# Mutations in a minibinder against NrdR

The target was the transcriptional repressor NrdR, from Bacteria candidate phyla.

Target sequence: MKCPYCRAETTDVYNSRPTKFGTQIWRRRRCLSCHESFTTYEAADLGFMKVMKKSGKRERYSRAKLFSGIYGAFLEISGKQNVVDAVTDTVESRILDTKKEEIHTDQIAQIVLATLKHYNMAAFMRYLANQADVVNEAQLRRELKKY

Starting minibinder: DDADDAEARAFLRRLAEKGVDFSLAAFQAFKRDPSNFREFLRELKRASRNSPELRDFIEAAERLAERARRNNGLSDSTLFRIVLIFFEEFLEQQ

The predicted pose of the binder on its target:
């Protein structure tokens, strides 16, 4: 693997361990040319999944898009990427639990909202505000019962 | 009415359990005349300054309410009741 700092091909792994309940491999690497150290993660690529958009378009699943939506909900609550990364991992796990290769954006949003409601209510509210217009009390009570 | 009073007292009791002391008279005054909905949120934030979790929640409720007003033209009365629904949910989870 090329060094991200100097682009030399000469990098060695000097530590490895399973992480995230064995779903990822954490590796610590060292460049033999510039002597910088860096971390890599090896994980399953979820790009085999298709996301159906409201427009009728189908696109490949993107962790970056999922992460970005969740990050927005934590903008004034947490500046730490580790919190959003862990929440995103939980949501991905729940998406995989559906056993589907195609999933609608509305289903993903429902999984995110269910995860956030029990994790952090302020983040839940911020995410809900981006997903749906709140028009009355009855509608809101129905939405809250879903999660 | 009696159901509204019971709901208000239960809500404020749960806030007091979190160390937040908000006047029942002020709360009921805002409930009867929510034209100052933004002032209600401001006073609640001030009363909750010692609870970062509750403060974060109130700020999230504030942003949701402003979006609902801007996008759907909701009245202050409707926004007040919507915020109270979120507070009920928040307090039940604690």
């Amino acid at each position: 693997m090329k060094c991200p700092y100097c682009r030399a091909e000469t990098t060695d792994v000097y530590n490895s361990r399973p992480t995230k309940f064995g779903t990822q491999i954490w590796r610590r690497r060292r460049c033999l040319s510039c002597h910088e150290s860096f971390t890599t993660y090896e994980a399953a690529d979820l790009g085999f999944m298709k996301v159906m958009k409201k427009s009728g378009k189908r696109e490949r699943y993107s962790r970056a898009k999922l992460f970005s939506g969740i990050y927005g909900a934590f903008l004034e609550i947490s500046g730490k990427q580790n919190v959003v990364d862990a929440v995103t991992d939980t949501v991905e796990s729940r998406i995989l639990d559906t056993k589907k290769e195609e999933i609608h954006t509305d289903q993903i949003a429902q999984i995110v909202l269910a995860t956030l409601k029990h994790y952090n209510m302020a983040a839940f509210m911020r995410y809900l505000a981006n997903q749906a217009d709140v028009v009355n009390e009855a509608q809101l009570r129905r939405e809250l019962k879903k999660y | 009415d009696d159901a509204d009073d019971a709901e208000a007292r239960a809500f404020l009791r749960r806030l007091a359990e979190k160390g937040v002391d908000f006047s029942l008279a002020a709360f009921q005054a805002f409930k009867r005349d929510p034209s100052n909905f933004r002032e209600f949120l401001r006073e609640l934030k001030r009363a909750s300054r010692n609870s970062p979790e509750l403060r974060d929640f109130i700020e999230a409720a504030e942003r949701l309410a402003e979006r609902a007003r801007r996008n759907n033209g909701l009245s202050d009365s409707t926004l007040f009741r919507i915020v109270l629904i979120f507070f009920e949910e928040f307090l039940e989870q604690q």

Every structure and change in binding described here was predicted by computation, and none was measured.

## Round 1: I85A

I85A left predicted binding essentially unchanged. In the binder's fifth helix, Ile85 had rested against target Glu137, Leu140 and Arg141, whereas alanine only grazed target Arg141 and Leu144. The larger side chain thus appeared dispensable, but the starting sequence remained the working design.

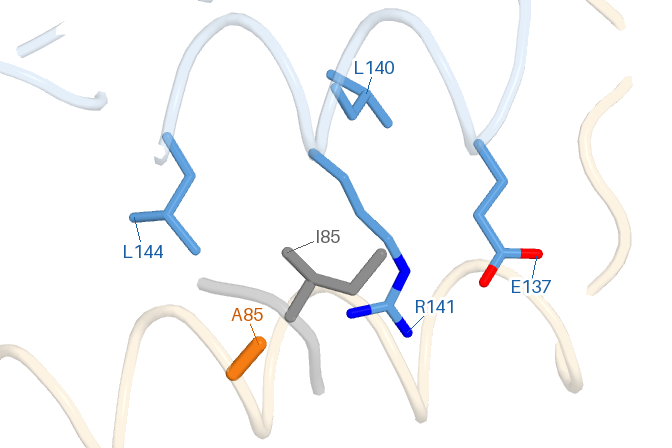
I85A, with the old side chain gray, the new one orange, and target Glu137, Leu140, Arg141 and Leu144 blue. Only one of the repeated predictions is pictured each time, with dashes for its possible hydrogen bonds; some don't hold up in repeat predictions, and the text doesn't count them.

## Round 2: A61K

With A61K, the design was far less likely to bind, by the model. Ala61, in the binder's fourth helix, had lightly touched target Met125, and the lysine variant could not be placed reliably. A long, charged side chain probably did not fit there.

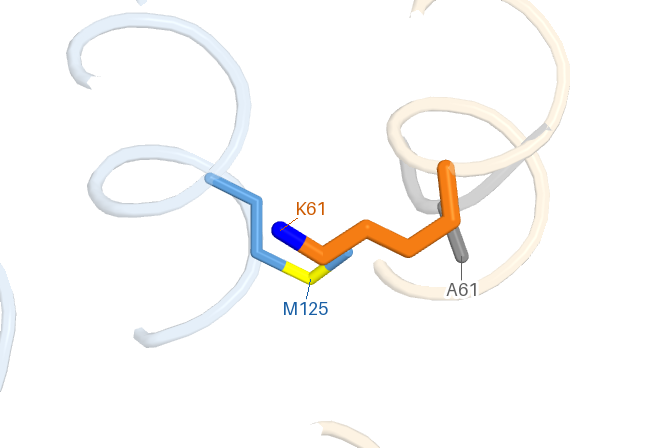
The A61K variant laid onto the earlier design's pose, beside target Met125.

## Round 3: R63F

R63F was predicted to strengthen binding and entered the working design. Binder Arg63, in helix 4, had formed a salt bridge with target Glu76 but also lay near the positive target Arg126. Phenylalanine instead lay against target Arg126, Ala129 and Asn130, and binder Glu59 gained a backbone hydrogen bond to that arginine. Relief of repulsion and added packing plausibly outweighed the lost salt bridge.

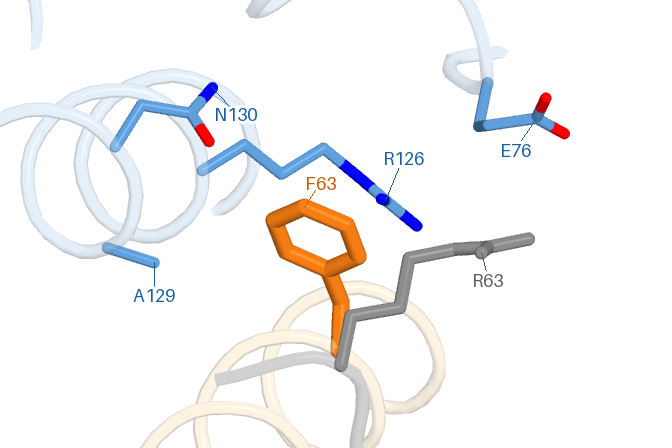
R63F with target Glu76, Arg126, Ala129 and Asn130.

## Round 4: E59L

The modelled interaction held steady with E59L, which was not kept. Leucine preserved this helix 4 position's hydrogen bond to target Arg126, as expected of a bond made through the backbone. Binder Arg67 lost its hydrogen bond to target Asn130 without evident cost.

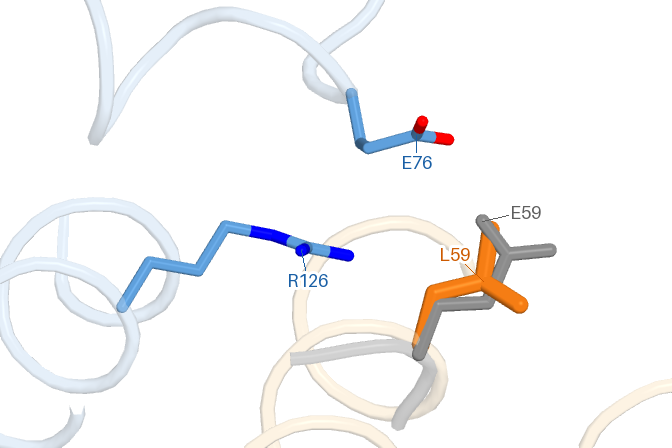
E59L beside target Glu76 and Arg126.

## Round 5: A60E

A60E was predicted to weaken binding greatly. Binder Ala60, in helix 4, had nestled against target Ala122, Met125 and Arg126, and glutamate yielded no dependable complex. The site seemed too tight for it, despite the opposite charge nearby.

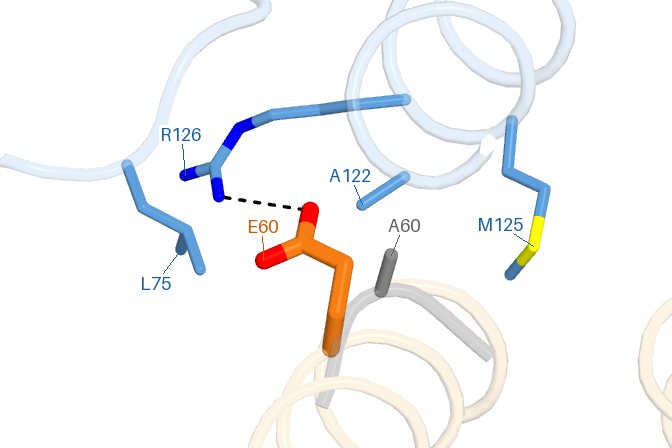
A60E among target Leu75, Ala122, Met125 and Arg126.

## Round 6: E59Q

After E59Q, the design was about as likely to bind, by the model, and glutamate was retained. Glutamine only brushed target Glu76 and Arg126, without the earlier backbone hydrogen bond. Together with E59L, this suggested that neither the charge nor that bond mattered much.

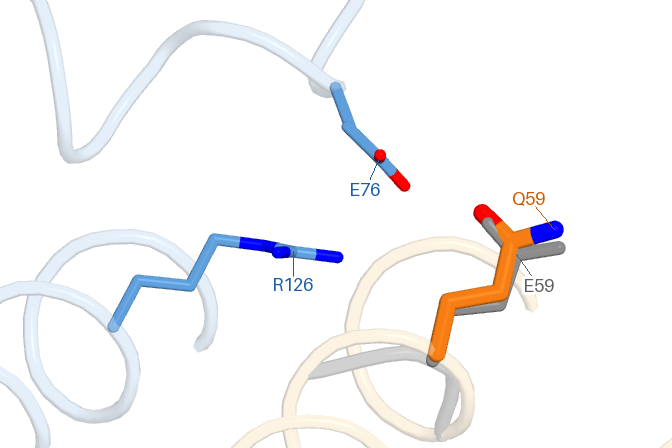
E59Q near target Glu76 and Arg126.

## Round 7: A60K

The modelled interaction became much weaker with A60K. Alanine's close fit against target Ala122, Met125 and Arg126 gave way to an uncertain placement of the binder. Since both charges had now fared poorly, size or the burial of any charge was the likelier cause.

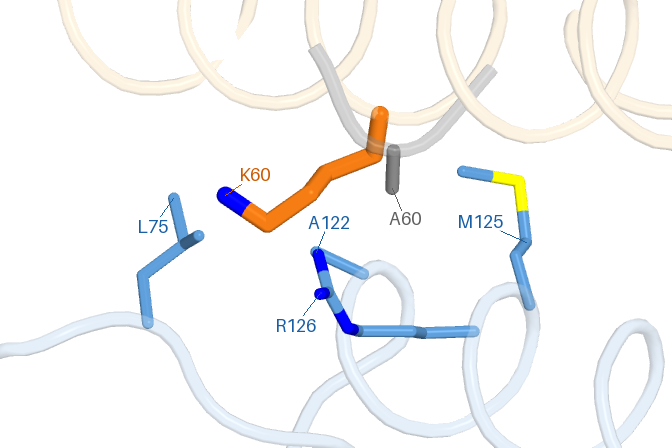
A60K with target Leu75, Ala122, Met125 and Arg126.

## Round 8: L64K

L64K made binding far less likely, by the model. Leu64, in the binder's fourth helix, had covered target Met125 and Ala129. No trustworthy arrangement emerged for lysine, whose charge was presumably costly to bury against these nonpolar residues.

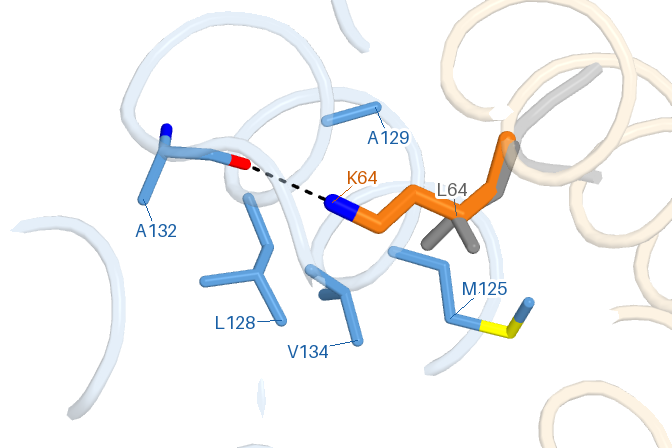
L64K among target Met125, Leu128, Ala129, Ala132 and Val134.

## Round 9: A60F and E88Q

Together, A60F and E88Q were predicted to weaken binding sharply. Binder Ala60 had fitted against target Ala122, Met125 and Arg126, while binder Glu88, in helix 5, scarcely reached target Arg141 at this stage. The variant had no reliable bound structure. Crowding at position 60 would agree with the earlier rounds, although neither mutation was tested alone.

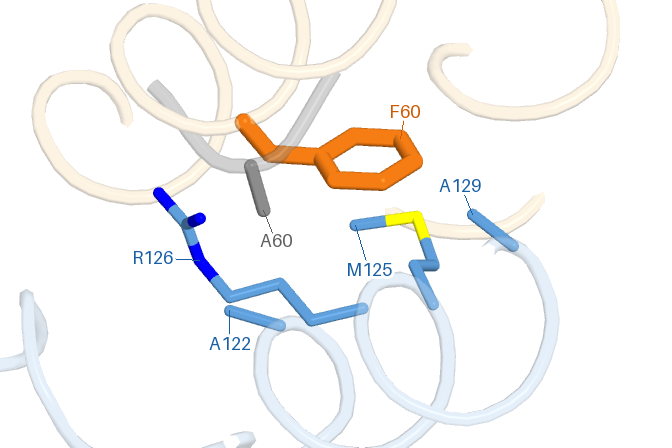
A60F with target Ala122, Met125, Arg126 and Ala129.

## Round 10: I82L

I82L made little difference to predicted binding and was not adopted. In helix 5, leucine maintained isoleucine's contacts with target Val134 and Leu140 and added target Glu137, while binder Leu64 lost contact with target Met125. Either hydrophobic isomer appeared to serve.

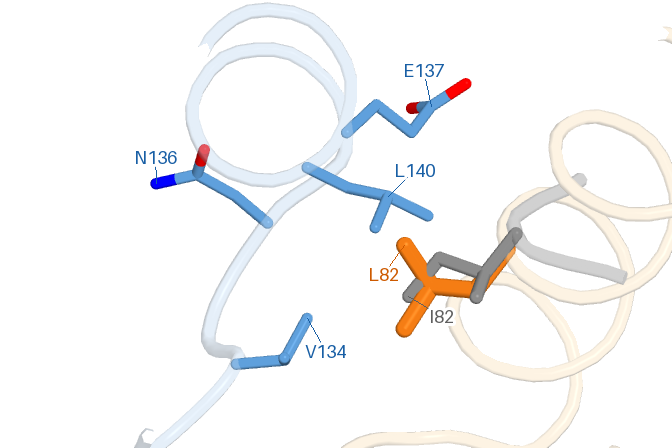
I82L beside target Val134, Asn136, Glu137 and Leu140.

## Round 11: L64V

The modelled interaction grew stronger with L64V, which joined R63F in the working design. Valine kept leucine's contact with target Met125 but not with target Ala129. Other contacts also disappeared, including binder Gln93's hydrogen bond to the backbone of target Lys117. Unlike lysine, valine kept the site nonpolar, but the contacts did not explain the gain.

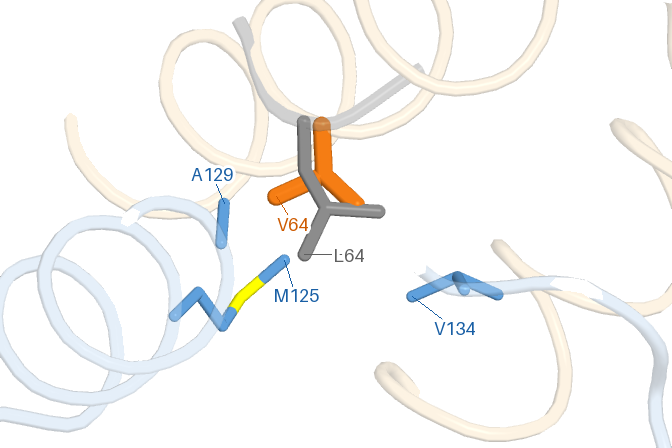
L64V with target Met125, Ala129 and Val134.

## Round 12: A68E

By the model, A68E left the design much less likely to bind. Binder Ala68, in helix 4, had only skimmed target Val134. Glutamate pressed against target Asp133 and Val134 and hydrogen-bonded to the latter's backbone, while binder Asn72 lost its own bond there. Repulsion from the nearby aspartate probably outweighed the added contacts.

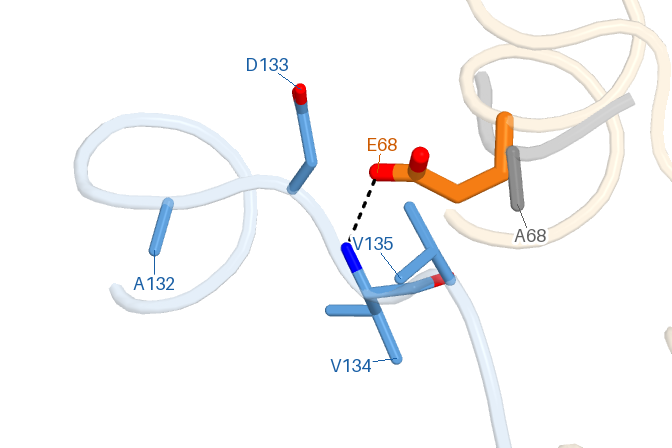
A68E beside target Ala132, Asp133, Val134 and Val135.

## Round 13: R67H

R67H was predicted to weaken binding. From helix 4, binder Arg67 had leaned on target Ala129 and hydrogen-bonded to its backbone and to target Asn130. Histidine hardly met the alanine and made neither bond, apparently lacking arginine's reach.

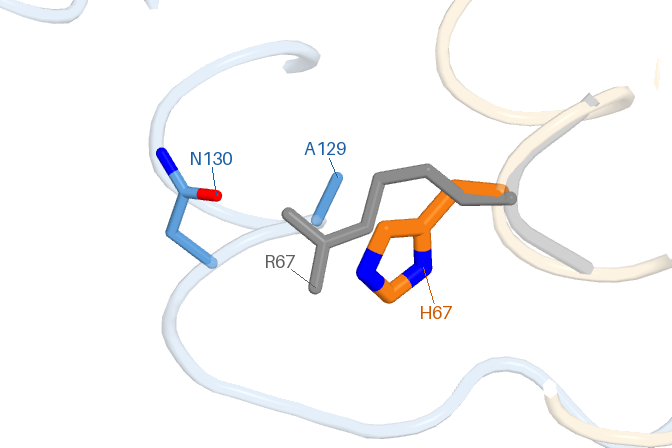
R67H near target Ala129 and Asn130.

## Round 14: I82A

With I82A, the modelled interaction became far weaker. Isoleucine had sat against target Val134 and Leu140, whereas alanine made only glancing contact with the latter. Given the tolerance for leucine, this binder position seemed to require hydrophobic bulk.

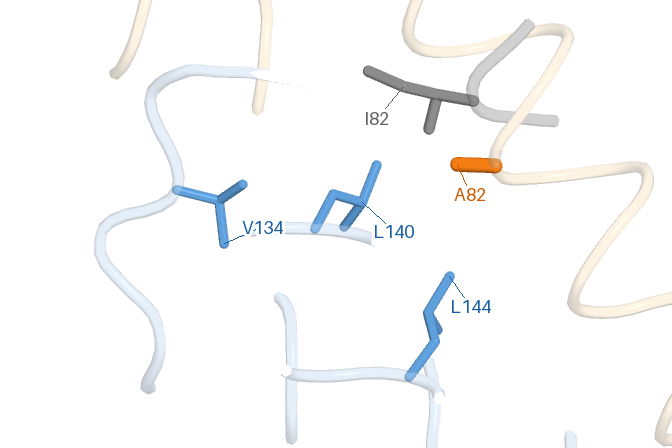
I82A with target Val134, Leu140 and Leu144.

## Round 15: E88L

A large weakening of binding was predicted for E88L. In the current working design, binder Glu88 formed a salt bridge with target Arg141, and leucine found no lasting partner on the target. Loss of the charge pair was the likely cause.

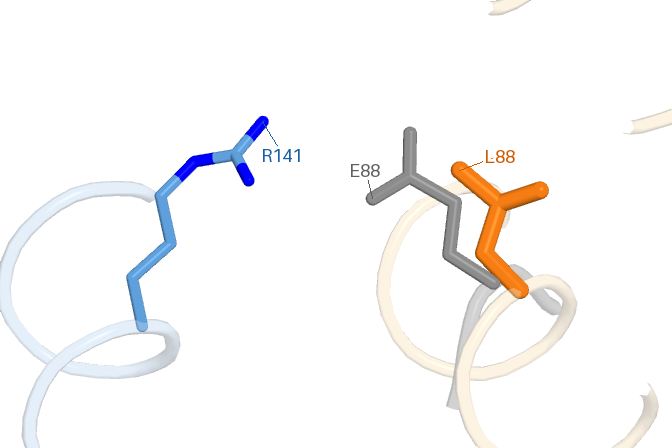
E88L beside target Arg141.

## Round 16: F86L and E89F

F86L and E89F together made binding more likely, by the model, and both were kept. In helix 5, binder Leu86 retained phenylalanine's contacts with target Met125 and Leu140 but lost target Leu128. Binder Phe89 gave up glutamate's salt bridge with target Lys117 and packed against that residue instead, keeping target Met121 and Leu144 and adding target Phe124 and Met125. An aromatic ring plausibly suited this largely nonpolar patch, although the two mutations' contributions could not be separated.

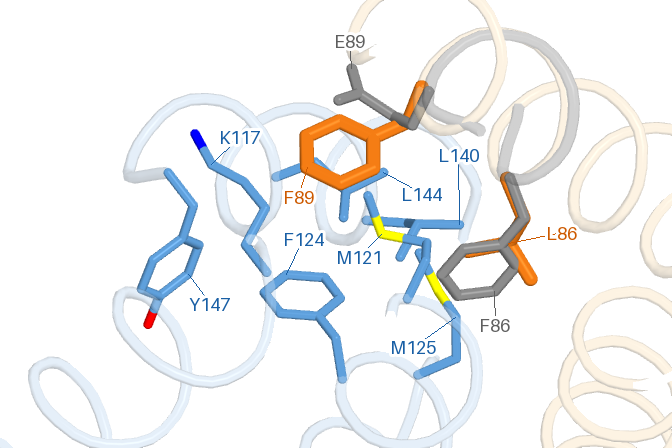
E89F and F86L among target Lys117, Met121, Phe124, Met125, Leu140, Leu144 and Tyr147.

## The design with R63F, L64V, F86L and E89F

The best design overall carried these four mutations. It was predicted to bind far more strongly than the starting minibinder, through a confidently modelled interface.

Final sequence: DDADDAEARAFLRRLAEKGVDFSLAAFQAFKRDPSNFREFLRELKRASRNSPELRDFIEAAEFVAERARRNNGLSDSTLFRIVLILFEFFLEQQ

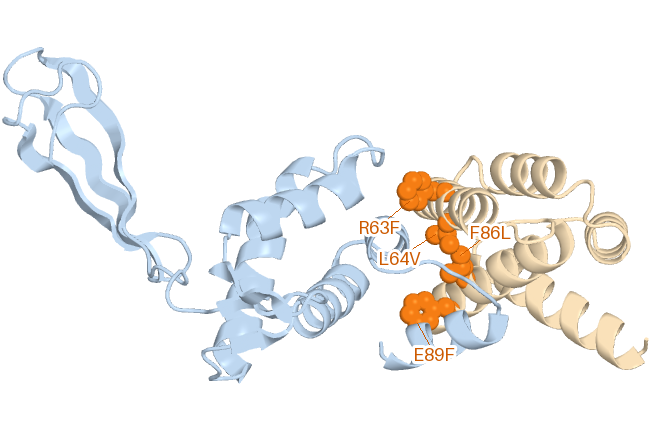
The final complex, with the target pale blue, the binder pale orange and the side chains changed from the start as orange spheres.

The predictions favored a binder whose fourth and fifth helices covered the nonpolar surface around target Met121, Met125, Val134 and Leu140. On the binder, this meant alanine at 60 and 61, phenylalanine over arginine at 63, a compact hydrophobic residue at 64, isoleucine or leucine at 82, and Leu86 paired with Phe89. They also favored keeping binder Arg67 to reach the backbone of target Ala129, and binder Glu88 to pair with target Arg141. Binder positions 59 and 85 tolerated the substitutions tried. The changes to avoid, by the model, were larger side chains at 60, lysine at 61 or 64, a negative charge at 68 beside target Asp133, and loss of bulk at 82.